User: The target is a bacterial antibiotic biosynthesis monooxygenase.

Target sequence: MMLVTGSVVAQVGRVDEAFVLSQAHVARSRAEPGCLAHAVYRDPENDLRLVFLEQWADRASLWEHFKVPASREFANALAALAQQPPSMELFDATPVPVPGKSARPQDGGASHV

Starting minibinder: NLEETIKELLKNYSPEQQKQFLEFVAQFIENFLKSAEENGEEFDEEIEEEMEEVLDFFFFMFAGYMANQQ

Computed backbone of the complex, before any changes:
Amino acid sequence: MMLVTGSVVAQVGRVDEAFVLSQAHVARSRAEPGCLAHAVYRDPENDLRLVFLEQWADRASLWEHFKVPASREFANALAALAQQPPSMELFDATPVPVPGKSARPQDGGASHV
Amino acid sequence: NLEETIKELLKNYSPEQQKQFLEFVAQFIENFLKSAEENGEEFDEEIEEEMEEVLDFFFFMFAGYMANQQ
Repeated sequence: MMLVTGSVVAQVGRVDEAFVLSQAHVARSRAEPGCLAHAVYRDPENDLRLVFLEQWADRASLWEHFKVPASREFANALAALAQQPPSMELFDATPVPVPGKSARPQDGGASHV
Repeated sequence: NLEETIKELLKNYSPEQQKQFLEFVAQFIENFLKSAEENGEEFDEEIEEEMEEVLDFFFFMFAGYMANQQ
């Protein structure tokens, strides 16, 4: 599983525009093959900052997402609204079982929600 | 190769802009190379091509930021 974290600090007066672009991107990205989660949040400690959290089934699904023309255009447009270069980090991640009702192993795909 | 790809992407930018891009992608490059080593993947043409495709995405994002600074 690929975990993606990101953030952007918008230019003064541009955070609402950045957020609208981000919400449209998130909605479209959730329909892509291998997207397990995709969300954008406002930062309560910095009203110009947006935070992204994404989960992708594998590296290949994430690479295909980067090739989508709408995703590329979004990344370019969002960065144009930023006061500094956007931040993005990619992690190869393995889910860790949490104590409770998780007595059965997961069978190669998440049987959760 | 990866070095030549980065040089070509940045050829029309100032030394300061080139430094900003390299700082922007530094963590990705470091983490990708570490992950490849930990998984026993050799740095071959296939891995290099993957990195170049992802760097092209980061460059396109960076170009949006740089265009706004003019």

Reply: All structures and binding effects discussed here are predicted; none are measured.

User: With isoleucine in place of the binder's Phe60 and glycine in place of Asn68, does the starting design gain or lose affinity?

Reply: It gains predicted affinity, making this variant the running best. Ile60 keeps the contacts with target Arg72 and Asn76, so an aromatic ring seems unnecessary there. Gly68 gives up target Ala80, and its backbone hydrogen-bonds to target Gln11. Neither mutation can be credited alone.

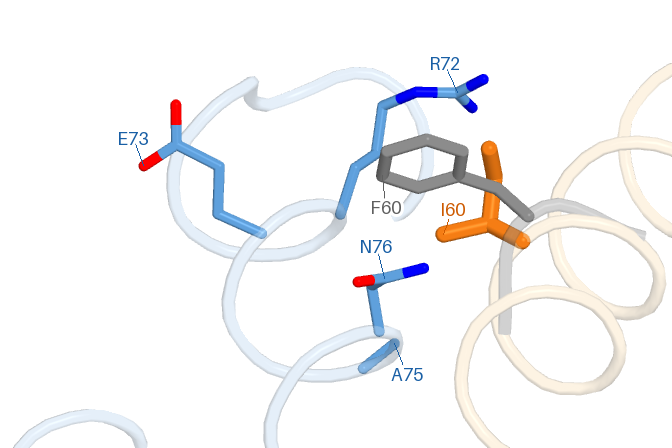
Isoleucine (orange) in place of Phe60 (gray), with target Arg72, Ala75 and Asn76 (blue). Throughout, dashed lines are the polar contacts of just the one model drawn; the description keeps to bonds found in a majority of the models.

User: True or false: glutamine in place of binder Tyr65 would outperform the running best.

Reply: False, it is predicted to underperform badly. Tyr65 lies against target Ala79, Ala82, Gln84 and Pro85. Glutamine keeps most of that and hydrogen-bonds to the target backbone at Ala82 and Gln83, but these bonds apparently cannot replace a broad ring.

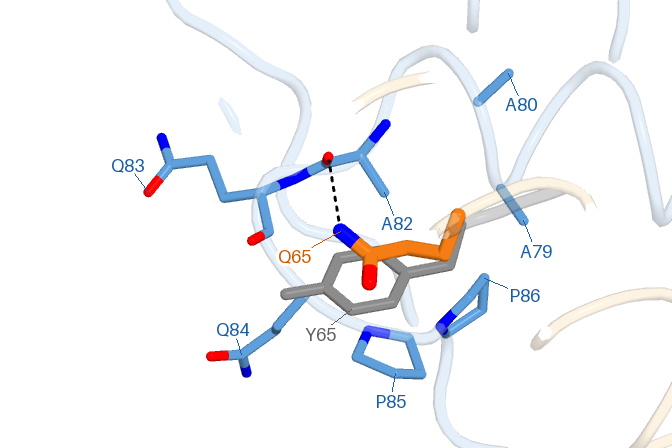
Glutamine in place of Tyr65, with target Ala79 and Ala82 through Pro86.

User: Would valine in place of binder Ile60, plus tryptophan in place of Met61, leave binding unaffected?

Reply: No, predicted binding drops sharply. Valine preserves isoleucine's contacts, and tryptophan adds target Ala79 and Pro86 to methionine's Ala75 and Met88. However, binder Phe57 loses target Met88, so the bulky ring may crowd its neighbors, though valine could also contribute.

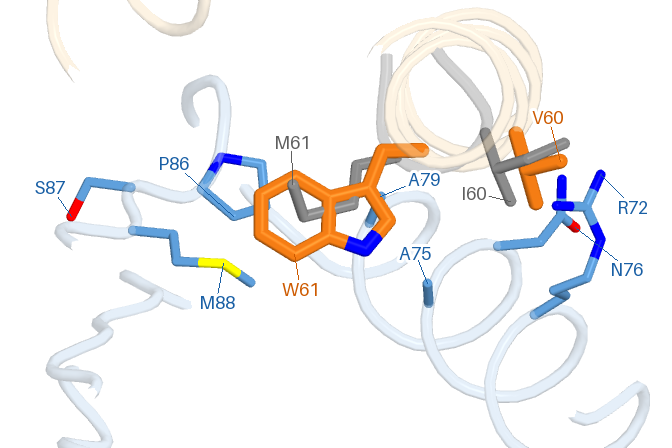
Valine and tryptophan in place of Ile60 and Met61, with target Arg72, Ala75, Pro86 and Met88.

User: Does affinity rise or fall with lysine in place of binder Phe58 and aspartate in place of Ala63?

Reply: Predicted affinity falls steeply. Phe58 rests on target Met88, while Ala63 grazes target Asn76. The variant cannot be placed reliably, so its contacts are unknown, but putting a charge against hydrophobic Met88 is plausibly costly.

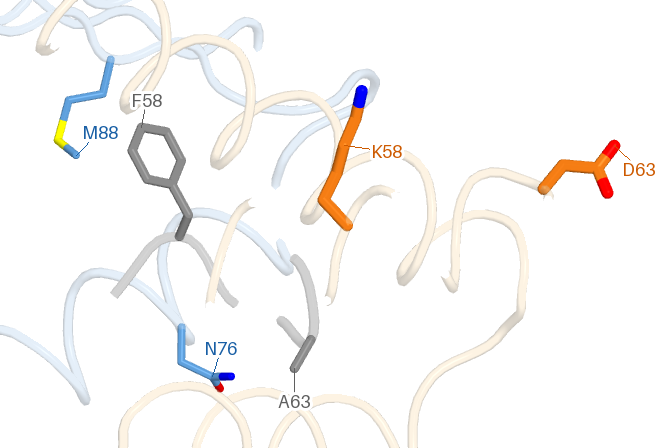
Lysine and aspartate in place of Phe58 and Ala63, overlaid on the earlier design's pose, with target Asn76 and Met88.

User: True or false: serine in place of binder Ile60, with alanine in place of Gly64, would beat the running best.

Reply: False, it is expected to bind far more weakly. Serine hydrogen-bonds to target Asn76 but loses isoleucine's packing there and against target Arg72. Alanine presses on Asn76, which glycine only skims, and binder Phe57 and Met61 both leave target Met88. Lost packing, crowding or both could be responsible.

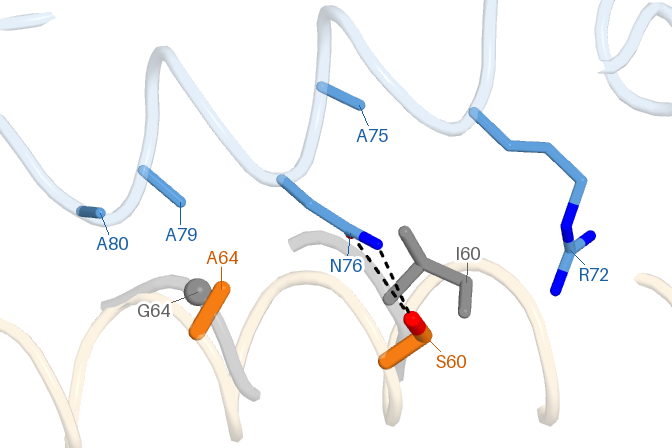
Serine and alanine in place of Ile60 and Gly64, with target Arg72, Asn76, Ala79 and Ala80.

User: Is it true that tyrosine in place of binder Phe24 would leave binding unaffected?

Reply: No, predicted binding rises, and this mutation joins Ile60 and Gly68 in the running best. The ring still sits on target Pro85 and Pro86 and now hydrogen-bonds to the Pro86 backbone, while binder Met61 also reaches that proline. The hydroxyl likely helps by adding a bond without sacrificing aromatic packing.

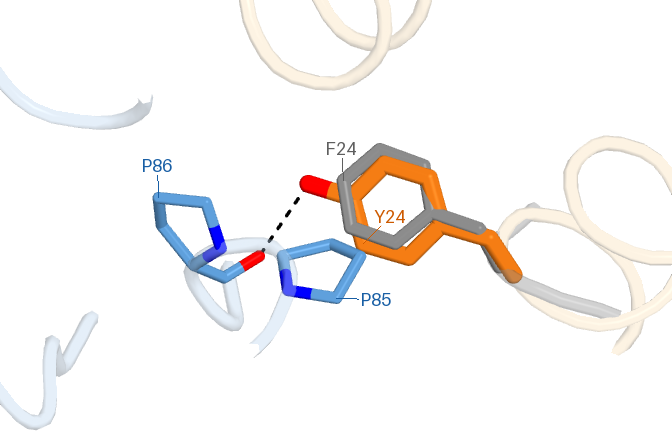
Tyrosine in place of Phe24, with target Pro85 and Pro86.

User: Does a variant with methionine in place of binder Phe62 and aspartate in place of Ala63 gain or lose affinity?

Reply: It loses a great deal of predicted affinity. Before and after, these positions only brush target Pro85 and Asn76, respectively. The effect may be indirect, as binder Tyr24 loses its hold on target Pro86 and binder Met61 leaves target Ala75. Aspartate also suits helices poorly, although its role is not isolated.

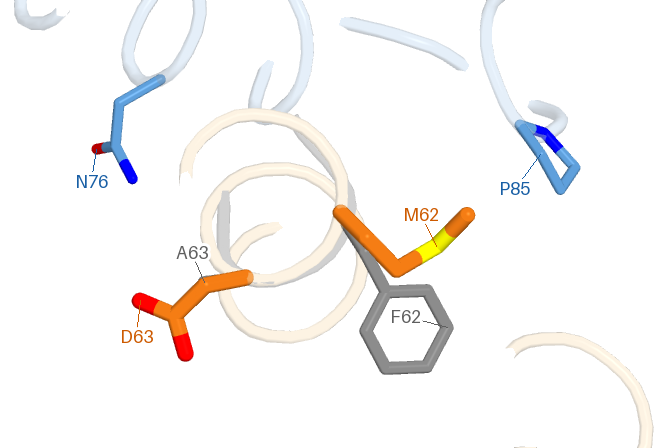
Methionine and aspartate in place of Phe62 and Ala63, with target Asn76 and Pro85.

User: True or false: aspartate in place of binder Glu53, with glutamate in place of Asp56, would outperform the running best.

Reply: False, the prediction is roughly a tie, so neither is kept. Asp53 forms a salt bridge with target Lys67, which Glu53 scarcely reaches, and Glu56 maintains the bridge to target Arg72. Both mutations conserve charge, which may explain the tie.

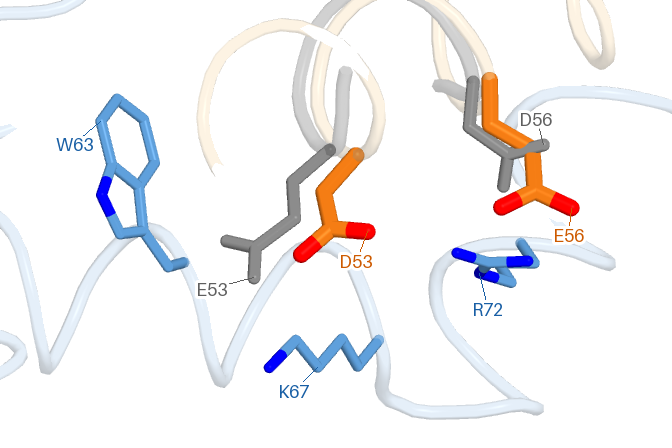
Aspartate and glutamate in place of Glu53 and Asp56, with target Trp63, Lys67 and Arg72.

User: Would lysine in place of binder Tyr24 leave binding unchanged?

Reply: No, modelled binding drops. Lysine still touches target Pro85 but loses the packing and hydrogen bond at Pro86. A flat ring probably fits these prolines better than a flexible, charged chain.

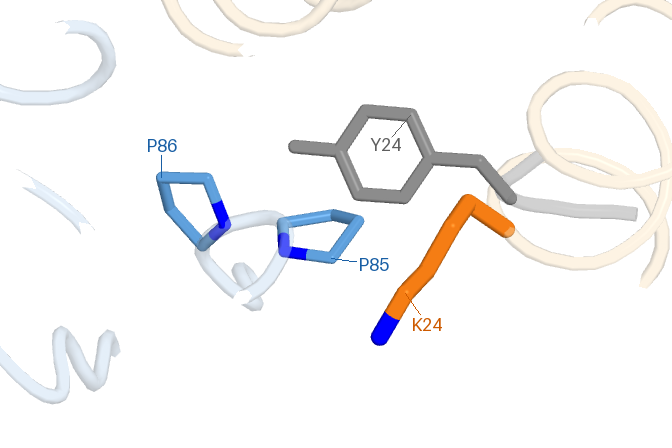
Lysine in place of Tyr24, with target Pro85 and Pro86.

User: Does glutamate in place of binder Asp56, on its own, gain or lose affinity?

Reply: Neither, by prediction, so Asp56 stays. Both acids pair with target Arg72, suggesting that side-chain length matters little here.

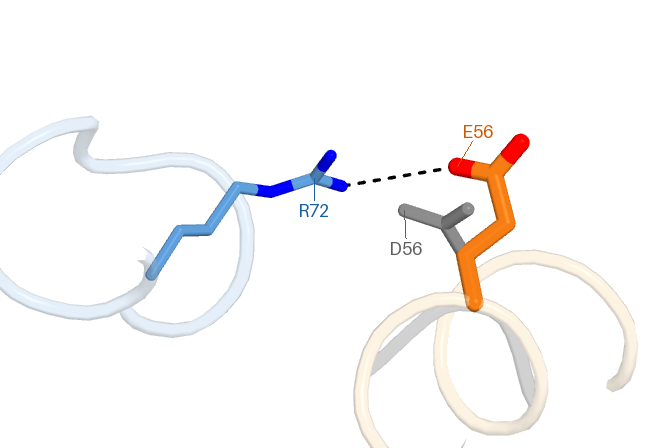
Glutamate in place of Asp56, with target Arg72.

User: True or false: methionine in place of binder Phe58 would beat the running best.

Reply: False, it is predicted to underperform. Phenylalanine leans on target Met88, whereas methionine hardly meets it, so being hydrophobic seems insufficient.

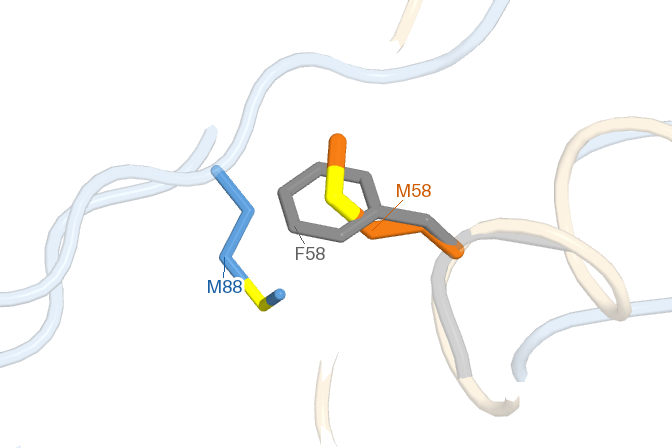
Methionine in place of Phe58, with target Met88.

User: Is binding unaffected by leucine in place of binder Glu50 together with phenylalanine in place of Gly64?

Reply: No, computed binding drops greatly. Leucine stays against target Trp63 but forfeits the hydrogen bond to it and the salt bridge to target Arg59. Phe64 meets target Asn76, while binder Ile60 loses both Asn76 and Arg72, as though wedged away. Either mutation could be to blame.

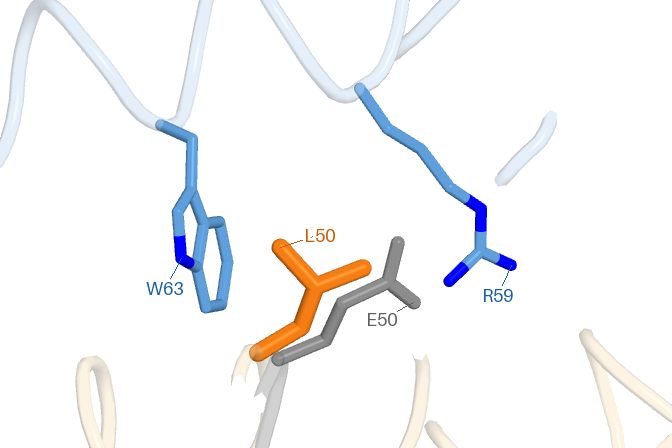
Leucine in place of Glu50, with target Arg59 and Trp63.

User: Does aspartate in place of binder Glu53, alone, raise or lower affinity?

Reply: Predicted affinity stays about level, and Glu53 remains. A glancing contact with target Lys67 again becomes a salt bridge, and binder Glu41 pairs with target Arg59. Such bridges may add little because water competes for the charges.

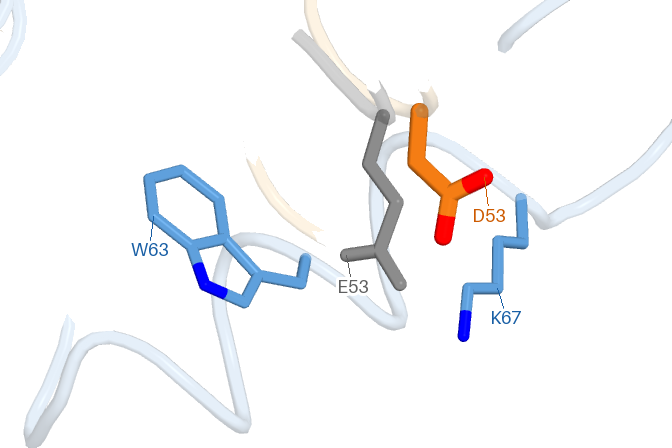
Aspartate in place of Glu53, with target Trp63 and Lys67.

User: True or false: serine in place of binder Asn1 would outperform the running best.

Reply: False, the two are predicted to tie, so Asn1 stays. Neither residue makes lasting contact with the target, and a new hydrogen bond from binder Ser35 to target Arg59 brings no evident benefit.

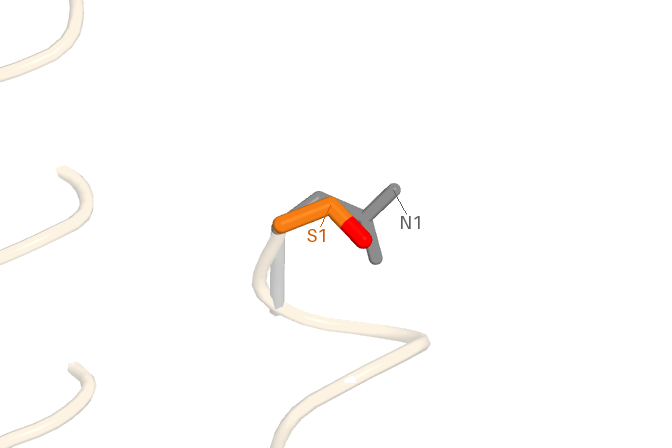
Serine in place of Asn1, with no target residue near enough to draw.

User: Is it true that leucine in place of binder Phe58 would leave binding unaffected?

Reply: No, binding is expected to drop. Leucine still contacts target Met88, but binder Met61 no longer does. Together with the methionine variant, this suggests that phenylalanine's size and shape support the packing around Met88.

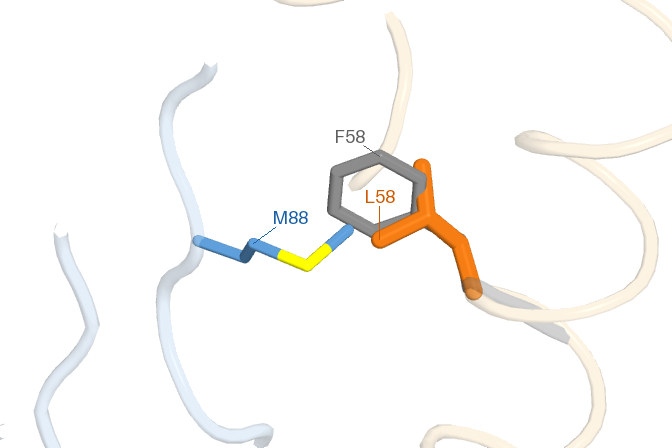
Leucine in place of Phe58, with target Met88.

User: Does alanine in place of binder Glu23 gain or lose affinity?

Reply: Neither gain nor loss is predicted, and Glu23 is retained. Neither side chain engages the target consistently. Binder Glu50 loses its salt bridge to target Arg59, hinting that this bridge is dispensable.

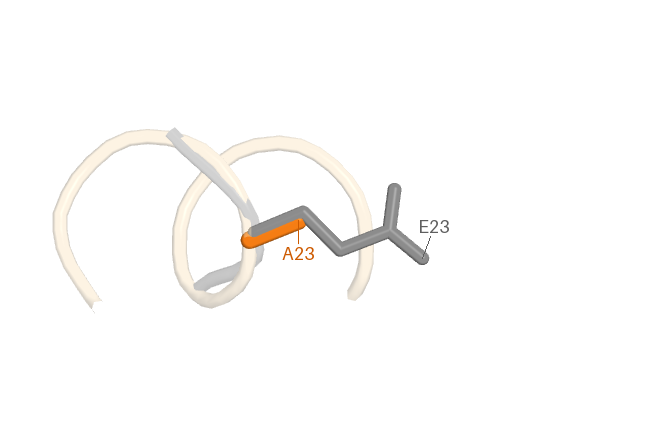
Alanine in place of Glu23, with no target residue near enough to draw.

User: Which design is best overall?

Reply: The one with tyrosine in place of Phe24, isoleucine in place of Phe60 and glycine in place of Asn68. It is predicted to bind far better than the start, with a confidently modelled interface.

Its sequence: NLEETIKELLKNYSPEQQKQFLEYVAQFIENFLKSAEENGEEFDEEIEEEMEEVLDFFFIMFAGYMAGQQ

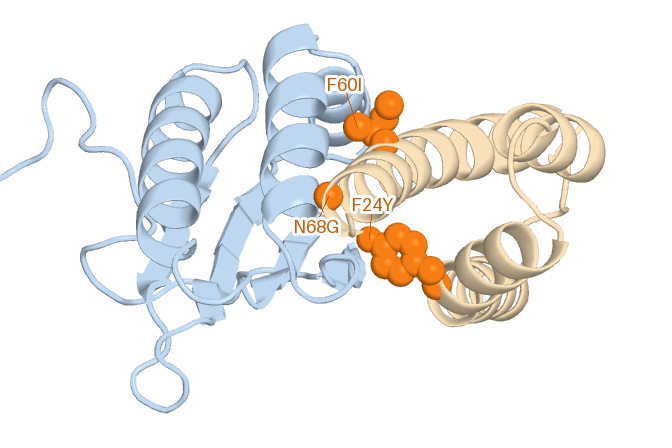
The final complex, with the target pale blue, the binder pale orange and side chains that differ from the start as orange spheres.

User: What does this target want from a binder?

Reply: The predictions favor aromatic side chains at three binder positions: tyrosine at 24, covering target Pro85 and Pro86 and bonding to the backbone; phenylalanine at 58, against target Met88; and tyrosine at 65, along target Ala79 and the Gln83 to Pro85 loop.

Binder Val54, Phe57, Ile60 and Met61 complete a hydrophobic face over target residues including Trp63, Phe66, Ala75 and Met88. Around it, binder Glu50 meets target Arg59 and Trp63, either acid at 56 pairs with target Arg72, and the backbone of binder Gly68 reaches target Gln11.

The predictions disfavor giving up those three rings, even for extra hydrogen bonds, and show no reward for an added salt bridge to target Lys67. More tentatively, since these mutations come only in pairs, they argue against serine or valine at binder position 60, tryptophan at 61, methionine at 62, aspartate at 63, leucine at 50 and enlarging Gly64.